# A nanobody against an acidic site on a bacteriophage protein

The target is a bacteriophage protein from Burkholderiaceae, and the sequence used here may be a single domain of it.

Target sequence: MEHGQVGHDDPSKDRRDEIQQQLATYGYRMEYDAGAIPGEGHCLVSLDTGEAVDDVPEPIATLAEEWSQLTDDLENP

Starting nanobody: QLQLQESGPGLVKPSETLSLTCTVSGGSISFRHYIWGWIRQPPGKGLEWIGHIYYSGRIRYNPSLENRVTISVDTSKNQFSLKLSSVTAADTAVYYCARIDVFNRRSIHRGQGTLVTVSS

The two are predicted to dock like this:
Amino acid sequence: MEHGQVGHDDPSKDRRDEIQQQLATYGYRMEYDAGAIPGEGHCLVSLDTGEAVDDVPEPIATLAEEWSQLTDDLENP
Amino acid sequence: QLQLQESGPGLVKPSETLSLTCTVSGGSISFRHYIWGWIRQPPGKGLEWIGHIYYSGRIRYNPSLENRVTISVDTSKNQFSLKLSSVTAADTAVYYCARIDVFNRRSIHRGQGTLVTVSS
Repeated sequence: MEHGQVGHDDPSKDRRDEIQQQLATYGYRMEYDAGAIPGEGHCLVSLDTGEAVDDVPEPIATLAEEWSQLTDDLENP
Repeated sequence: QLQLQESGPGLVKPSETLSLTCTVSGGSISFRHYIWGWIRQPPGKGLEWIGHIYYSGRIRYNPSLENRVTISVDTSKNQFSLKLSSVTAADTAVYYCARIDVFNRRSIHRGQGTLVTVSS
């Protein structure tokens, strides 16, 4: 049976989606928020509190860093 | 107590290179989870991102400046630097260095800023 969608866009966008799924299993998500500085408006949010977080254990920190770098690449090719 | 201090000439002649250094105290620039960047605000305009460098050494530049900008790091001095070549009057601005949390980009610690004027 075929999946309900086909991954065909940018591999970086696919990897970001995978990271979001992985972060969710730890109780986190990346949120994109247009900040005062273009390309700098994302943050990692705790699903438990709804608040942005500054310090998290591995592997969450590494996943969030990879998501951030992929986002920078997409916004500044 | 984290402190960031910009230093460099406040007056630069057109066509020359603007050069600034940010000295970081109260924290290491090699510590993961942070990126280190340069931001500027031209008179009467909003903040403009110039570029940033990850703790890992990976660098990203604002595409509009990419051909003229270099950011470098000296970990032994806990400093990072900005060079902007071929300046014009449009590059007159207050320049800030900053520490930004890699995955919480609303968590920004800026220096006090330094005015750089491009003028003959």

Residues are numbered sequentially along each chain, not by an antibody scheme. On the target, the site combines a helical face running from A61 to D73, a strand carrying H42, C43 and L44, and neighbouring loops. It is rich in acidic residues, including E40, D54, D55, E58, E65 and D72. The nanobody meets it with all three complementarity-determining regions (CDRs) and part of its framework.

Every structure and outcome below comes from computation, not laboratory measurement. Each mutant is made from the current lead, the best design so far, and is compared with it.

## 1. F103Q

F103Q, in CDR3, ranks worse than the starting design. The phenylalanine rests against target A61, A64 and E65, while its backbone hydrogen-bonds to that of target L44. With glutamine, no reliable binding arrangement is predicted. A flexible amide probably cannot replace the broad surface of a ring against the helix.

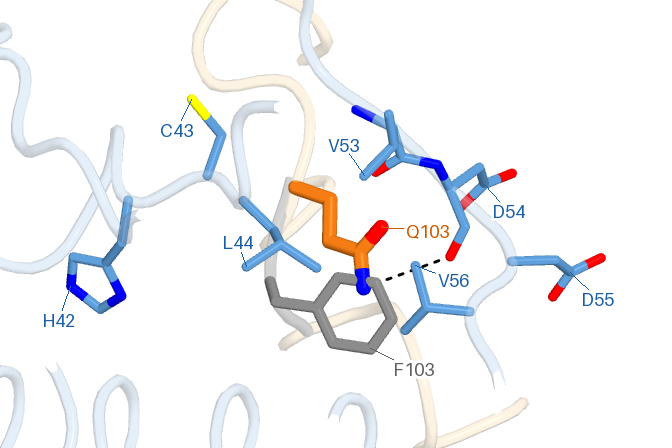
F103Q, with the old side chain in gray, the new one in orange and target residues, including L44, D54 and V56, in blue. Here and below, any dashes link polar atoms that lie close in one sampled model; only those that persist from model to model count as bonds in the text.

## 2. F103Y

F103Y ranks better and becomes the current lead. Tyrosine preserves the phenylalanine's contacts, adds packing against target L44 and D54, and hydrogen-bonds to the backbone of target D54. The position appears to suit an aromatic ring with a polar tip, which can cover the helix and also reach the adjacent loop.

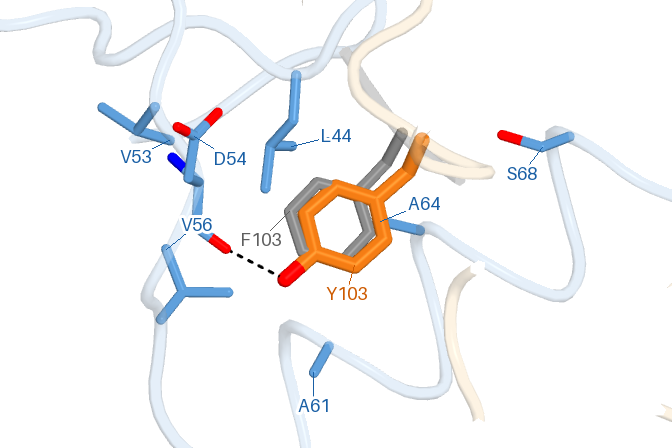
F103Y among target L44, D54, A61 and A64.

## 3. V102N+Y103D

The CDR3 double mutant V102N+Y103D ranks far worse. In the lead, binder V102 lies against target E65 and makes a backbone hydrogen bond with target S68. The mutant cannot be placed with confidence. Aspartate removes the ring and brings negative charge toward an acidic surface, a plausible cause, although the two mutations cannot be separated.

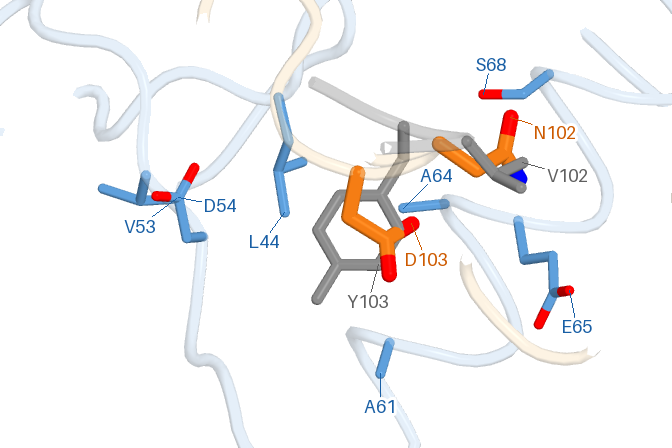
V102N+Y103D laid onto the earlier design's pose, near target L44, D54, E65 and S68.

## 4. Y55Q+I100P

Combining CDR2 and CDR3 mutations, Y55Q+I100P ranks far worse. Binder Y55 packs against target E65 and hydrogen-bonds to it, whereas binder I100 only grazes target I37. The mutant's binding mode is uncertain. Glutamine may forfeit the tyrosine's contacts, proline may distort the base of CDR3, or both.

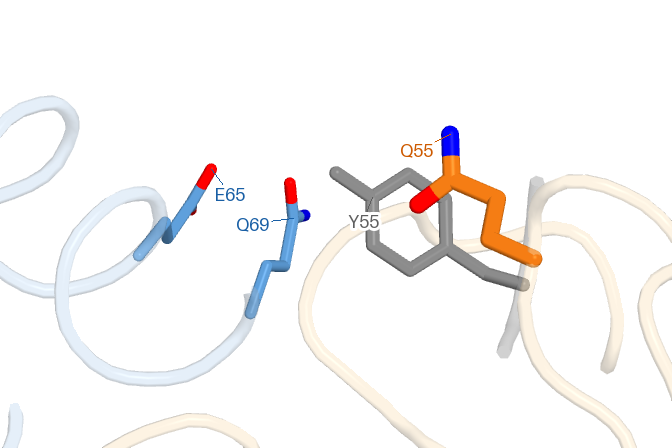
Y55Q beside target E65 and Q69.

## 5. Y61N+R106S

Y61N+R106S also ranks far worse. Binder Y61, in CDR2, has marginal contact with target N76, and binder R106, in CDR3, lies against target C43. No dependable complex emerges for the mutant. Losing a positive charge may matter, since this arginine pairs with target D33 in the starting design, but neither mutation is tested alone.

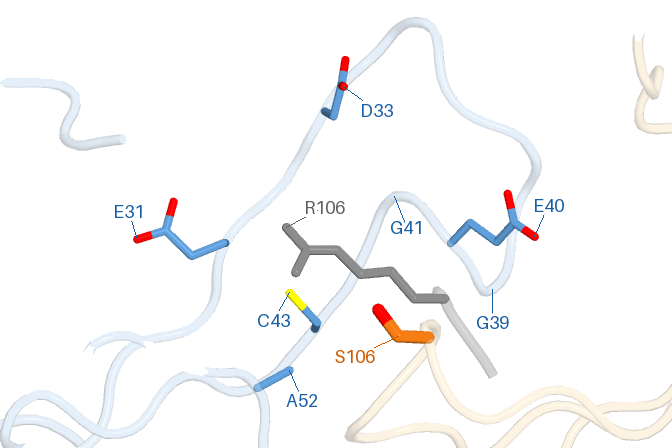
R106S near target E31, D33, E40 and C43.

## 6. Y103K

With Y103K, the design ranks far worse. The tyrosine bridges the target's strand, loop and helix, while the lysine mutant has no well-defined placement. Positive charge might seem suited to an acidic site, but here it apparently cannot substitute for aromatic packing.

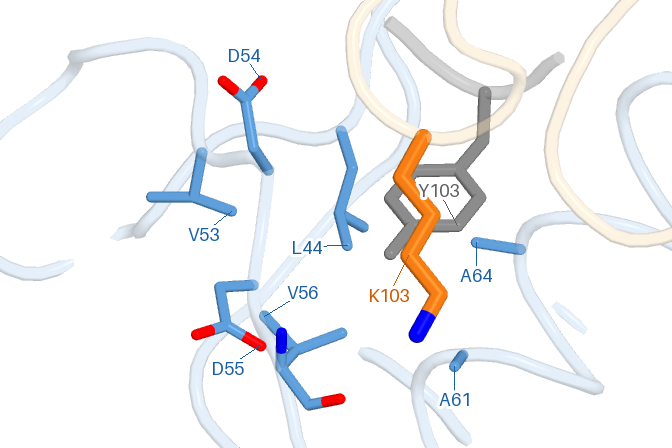
Y103K laid onto the earlier design's pose, near target L44, D54, D55 and A61.

## 7. N104H

N104H, in CDR3, ranks far worse. The asparagine makes only light contact with target H42, C43 and A52 through D54, yet its replacement leaves the predicted complex unreliable. The larger, rigid imidazole may fit poorly between strand and loop. Light contact does not guarantee that a position is free to vary.

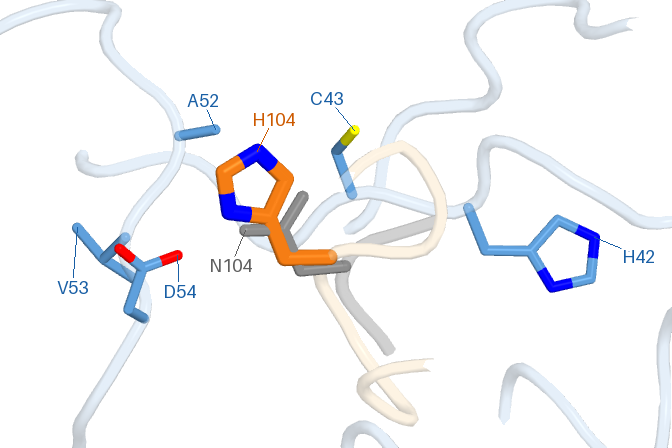
N104H with target H42, C43, A52, V53 and D54.

## 8. F31E

F31E, in CDR1, ranks far better and joins F103Y in the current lead. Neither side chain contacts the target consistently, although nearby binder H33 now packs against target A61. The effect may be indirect, through the conformation of CDR1, but the contacts do not explain its size.

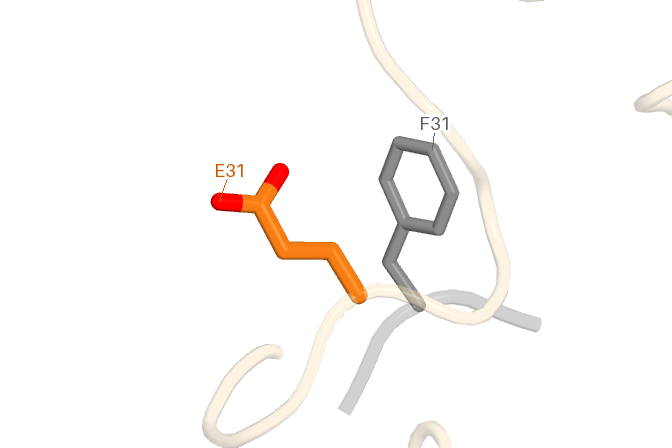
F31E, with no target residue close enough to be drawn.

## 9. R60S+N104M

R60S+N104M ranks far worse than the new lead. In CDR2, binder R60 brushes target D72 and N76, and the serine replacing it packs against target D72. Methionine turns the light contacts of binder N104 into packing with target A52 and D54, and binder R58 gains contact with target Q69. These additions do not account for the decline, which may reflect the lost charge or the lost amide.

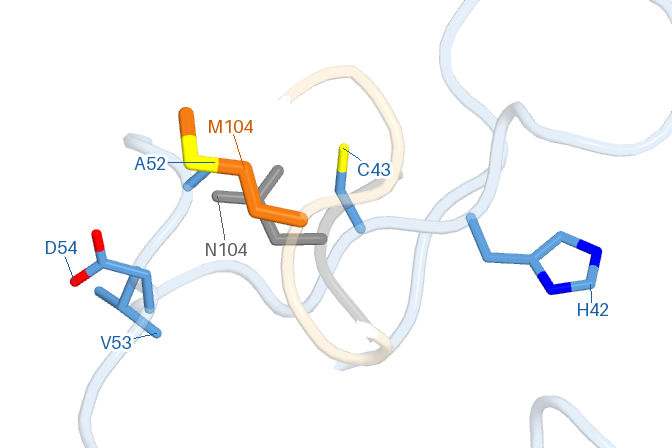
N104M beside target C43, A52 and D54.

## 10. Y54M

The CDR2 mutation Y54M ranks worse. Tyrosine lies against target Q69 and hydrogen-bonds to target D72, whereas methionine keeps only the packing. The likely cost is the hydroxyl, a good hydrogen-bond donor for a carboxylate.

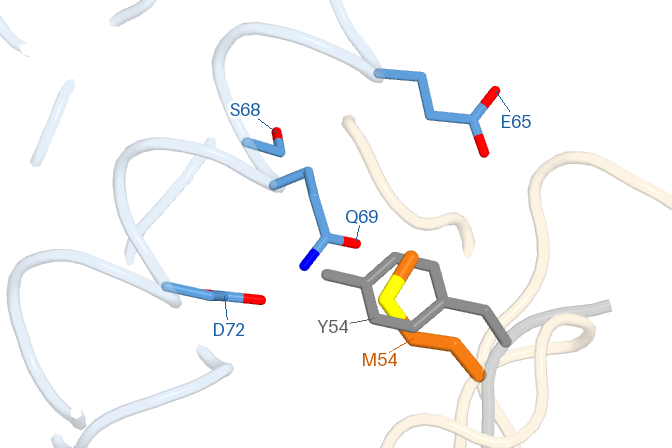
Y54M facing target E65, S68, Q69 and D72.

## 11. R60N+Y103N

R60N+Y103N ranks far worse. In the current lead, binder Y103 nestles among target L44, D54, V56, A61 and A64 and hydrogen-bonds to the backbone of target D55, while binder R60 makes only glancing contacts. The mutant yields no trustworthy complex. Loss of the ring is a likely contributor, given F103Q and Y103K, though R60N may add to it.

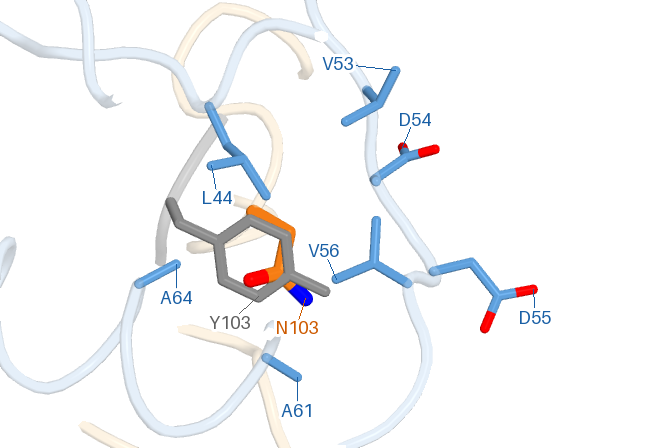
Y103N laid onto the earlier design's pose, near target L44, D55, V56 and A64.

## 12. N104V

On its own, N104V ranks far worse. The asparagine's light contacts with the target's strand and loop give way to an uncertain binding mode. Valine is similar in size, so bulk alone seems not to explain this position's sensitivity. Asparagine's hydrogen bonding, or its tolerance of unusual backbone angles, could account for both this result and N104H.

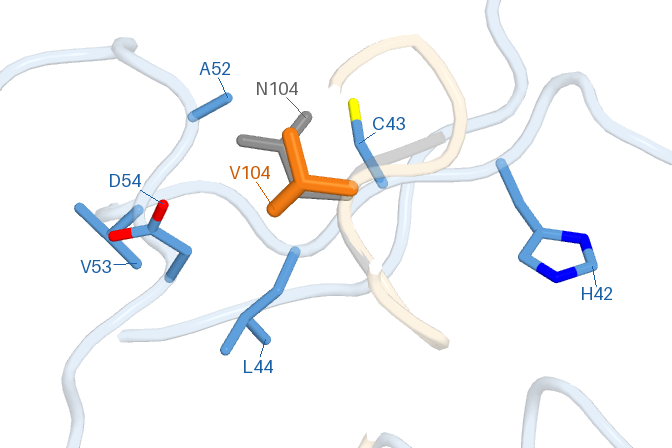
N104V near target H42, C43, L44 and D54.

## 13. Y54F+I108L

Y54F+I108L ranks worse. Phenylalanine cannot make the tyrosine's hydrogen bond and only skims target Q69 and D72. In CDR3, leucine loses the isoleucine's packing with target I37. A new hydrogen bond from binder R60 to the backbone of target D72 does not compensate. The result agrees with Y54M, but either mutation could contribute.

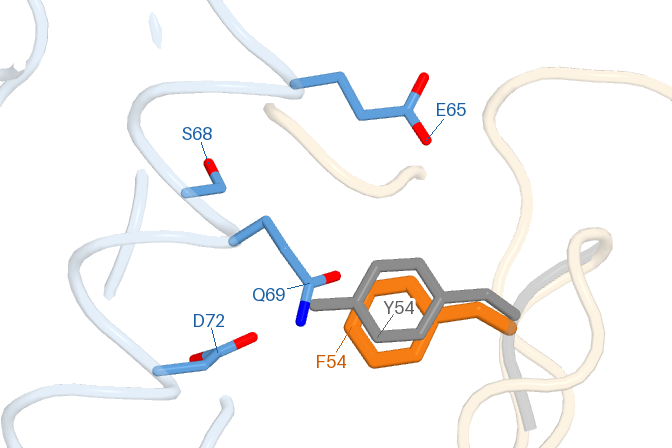
Y54F opposite target E65, S68, Q69 and D72.

## 14. Y55R

The single mutant Y55R ranks worse. Tyrosine both packs against target E65 and hydrogen-bonds to it, whereas arginine finds no lasting partner. A salt bridge is chemically possible but does not appear, suggesting that the ring presents its donor in a way the flexible arginine does not.

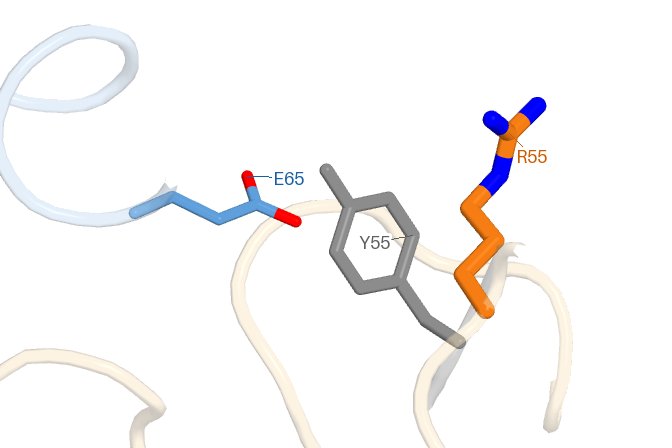
Y55R next to target E65.

## 15. I100S

I100S ranks better and is carried forward. Neither residue, at the base of CDR3, has a persistent target contact, but binder Y103 regains packing against target E65. A small side chain may let the loop settle without the backbone restriction of proline, though the contacts offer little direct evidence.

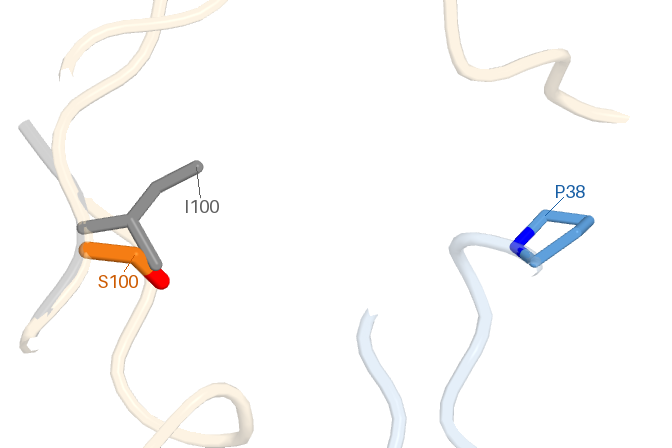
I100S with target P38.

## 16. R32A

R32A, in CDR1, ranks about the same, and the current lead keeps its arginine. That side chain only just reaches target E58 and T62, and alanine makes no regular contact. The arginine seems to contribute little in this lead, despite forming salt bridges in the starting design.

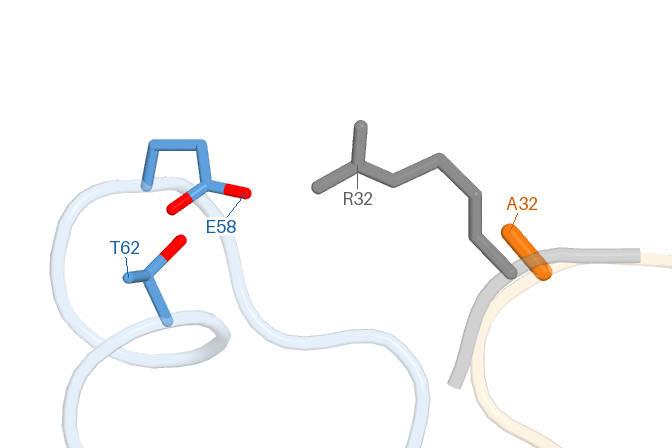
R32A near target E58 and T62.

## 17. H33Y+D101K

H33Y+D101K ranks better and becomes the current lead. In CDR1, histidine touches target A61 and hydrogen-bonds to target E65; tyrosine packs against both and hydrogen-bonds to target E58 and T62. In CDR3, aspartate sits near the like charge of target D54; lysine instead packs against that residue, hydrogen-bonds to its backbone and forms a salt bridge with target D55.

Binder Y103 also gains a hydrogen bond to the backbone of target D54 while losing its packing with target E65. Longer aromatic reach and relief of repulsion are both plausible benefits, but their shares are unknown.

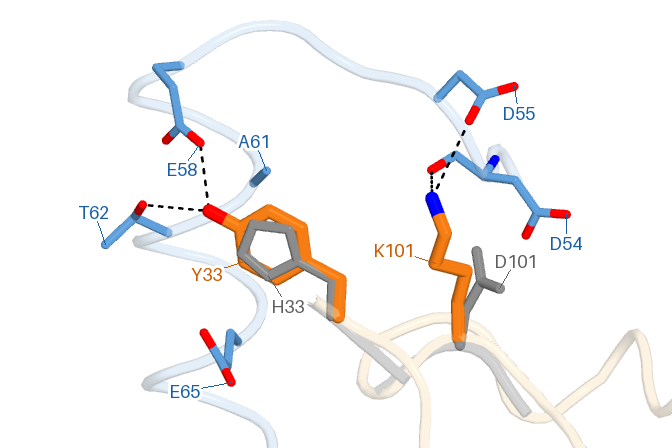
H33Y+D101K with target D54, D55, E58, A61, T62 and E65.

## 18. K101E+Y103F

K101E+Y103F ranks far worse. Glutamate still touches target D54, but restores the like-charge pairing and loses the lysine's salt bridge and hydrogen bond. Phenylalanine packs extensively yet lacks the hydroxyl for the backbone of target D54. Hydrogen bonds from binder Y33 to target T62 and from binder N104 to target D54 also disappear. Together, the mutations seem to dismantle a polar network around the acidic loop.

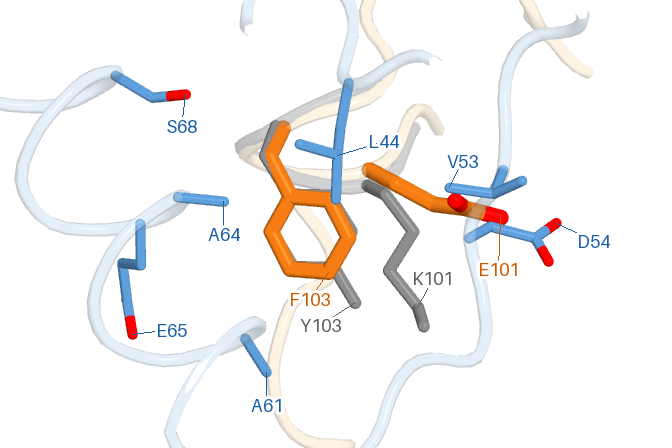
K101E+Y103F among target L44, D54, A61, A64 and E65.

## 19. I35R

I35R, in CDR1, leaves the ranking essentially unchanged and is not kept. Isoleucine has no stable target contact, whereas arginine forms a salt bridge with target E40. Binder N104 gains packing with target V53, and binder R105 gains hydrogen bonds to target A36 and S68. However, binder H52 loses its bond to target D72, and binder Y54 and R58 no longer pack against target Q69. The losses in CDR2 appear to offset the gains.

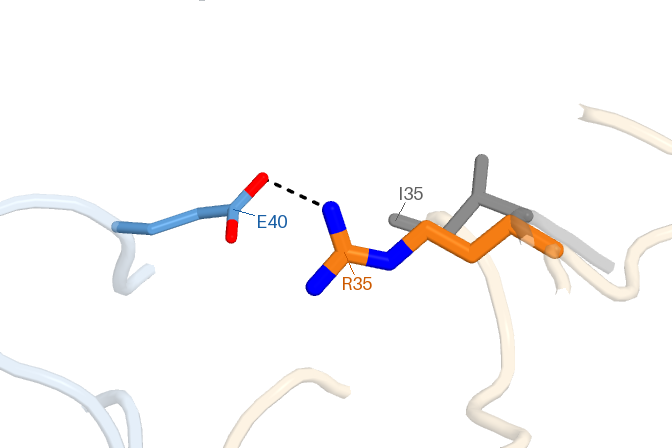
I35R beside target E40.

## The resulting design

The best design overall is mutant 17, which carries F31E+H33Y+I100S+D101K+F103Y. It ranks far better than the start, and its interface is predicted with confidence.

Final nanobody: QLQLQESGPGLVKPSETLSLTCTVSGGSISERYYIWGWIRQPPGKGLEWIGHIYYSGRIRYNPSLENRVTISVDTSKNQFSLKLSSVTAADTAVYYCARSKVYNRRSIHRGQGTLVTVSS

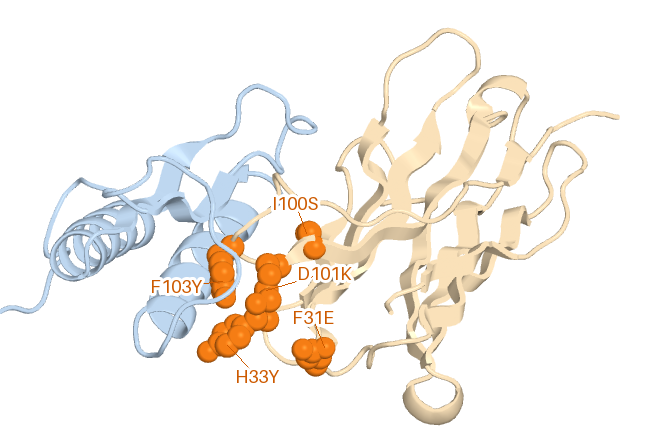
The final complex, with the target in pale blue, the binder in pale orange and side chains that differ from the start as orange spheres.

## What the target wants from a binder

The predictions favor an aromatic anchor at binder position 103, preferably tyrosine, which packs between target L44, A61 and A64 and hydrogen-bonds to the loop backbone. They favor asparagine beside it at binder position 104. Along the helix, they prefer binder Y54 and Y55, whose hydroxyls suit target D72 and E65, respectively. Binder Y33 and K101 are favored as a pair, offering hydrogen bonds and positive charge to acidic neighbours.

In the final model, binder R58, R60, R105 and R106 add salt bridges, although none is tested alone. Binder E31 and S100 are also favored, presumably through indirect effects.

The predictions disfavor non-aromatic residues at binder position 103, replacement of binder N104 and loss of the tyrosines at binder positions 54 and 55. Paired mutations also suggest avoiding an acid at binder position 101 and proline at 100. Positive charge alone brings no predicted gain at binder positions 35, 55 or 103: on this acidic surface, it appears useful only where it reaches a partner without displacing other good contacts.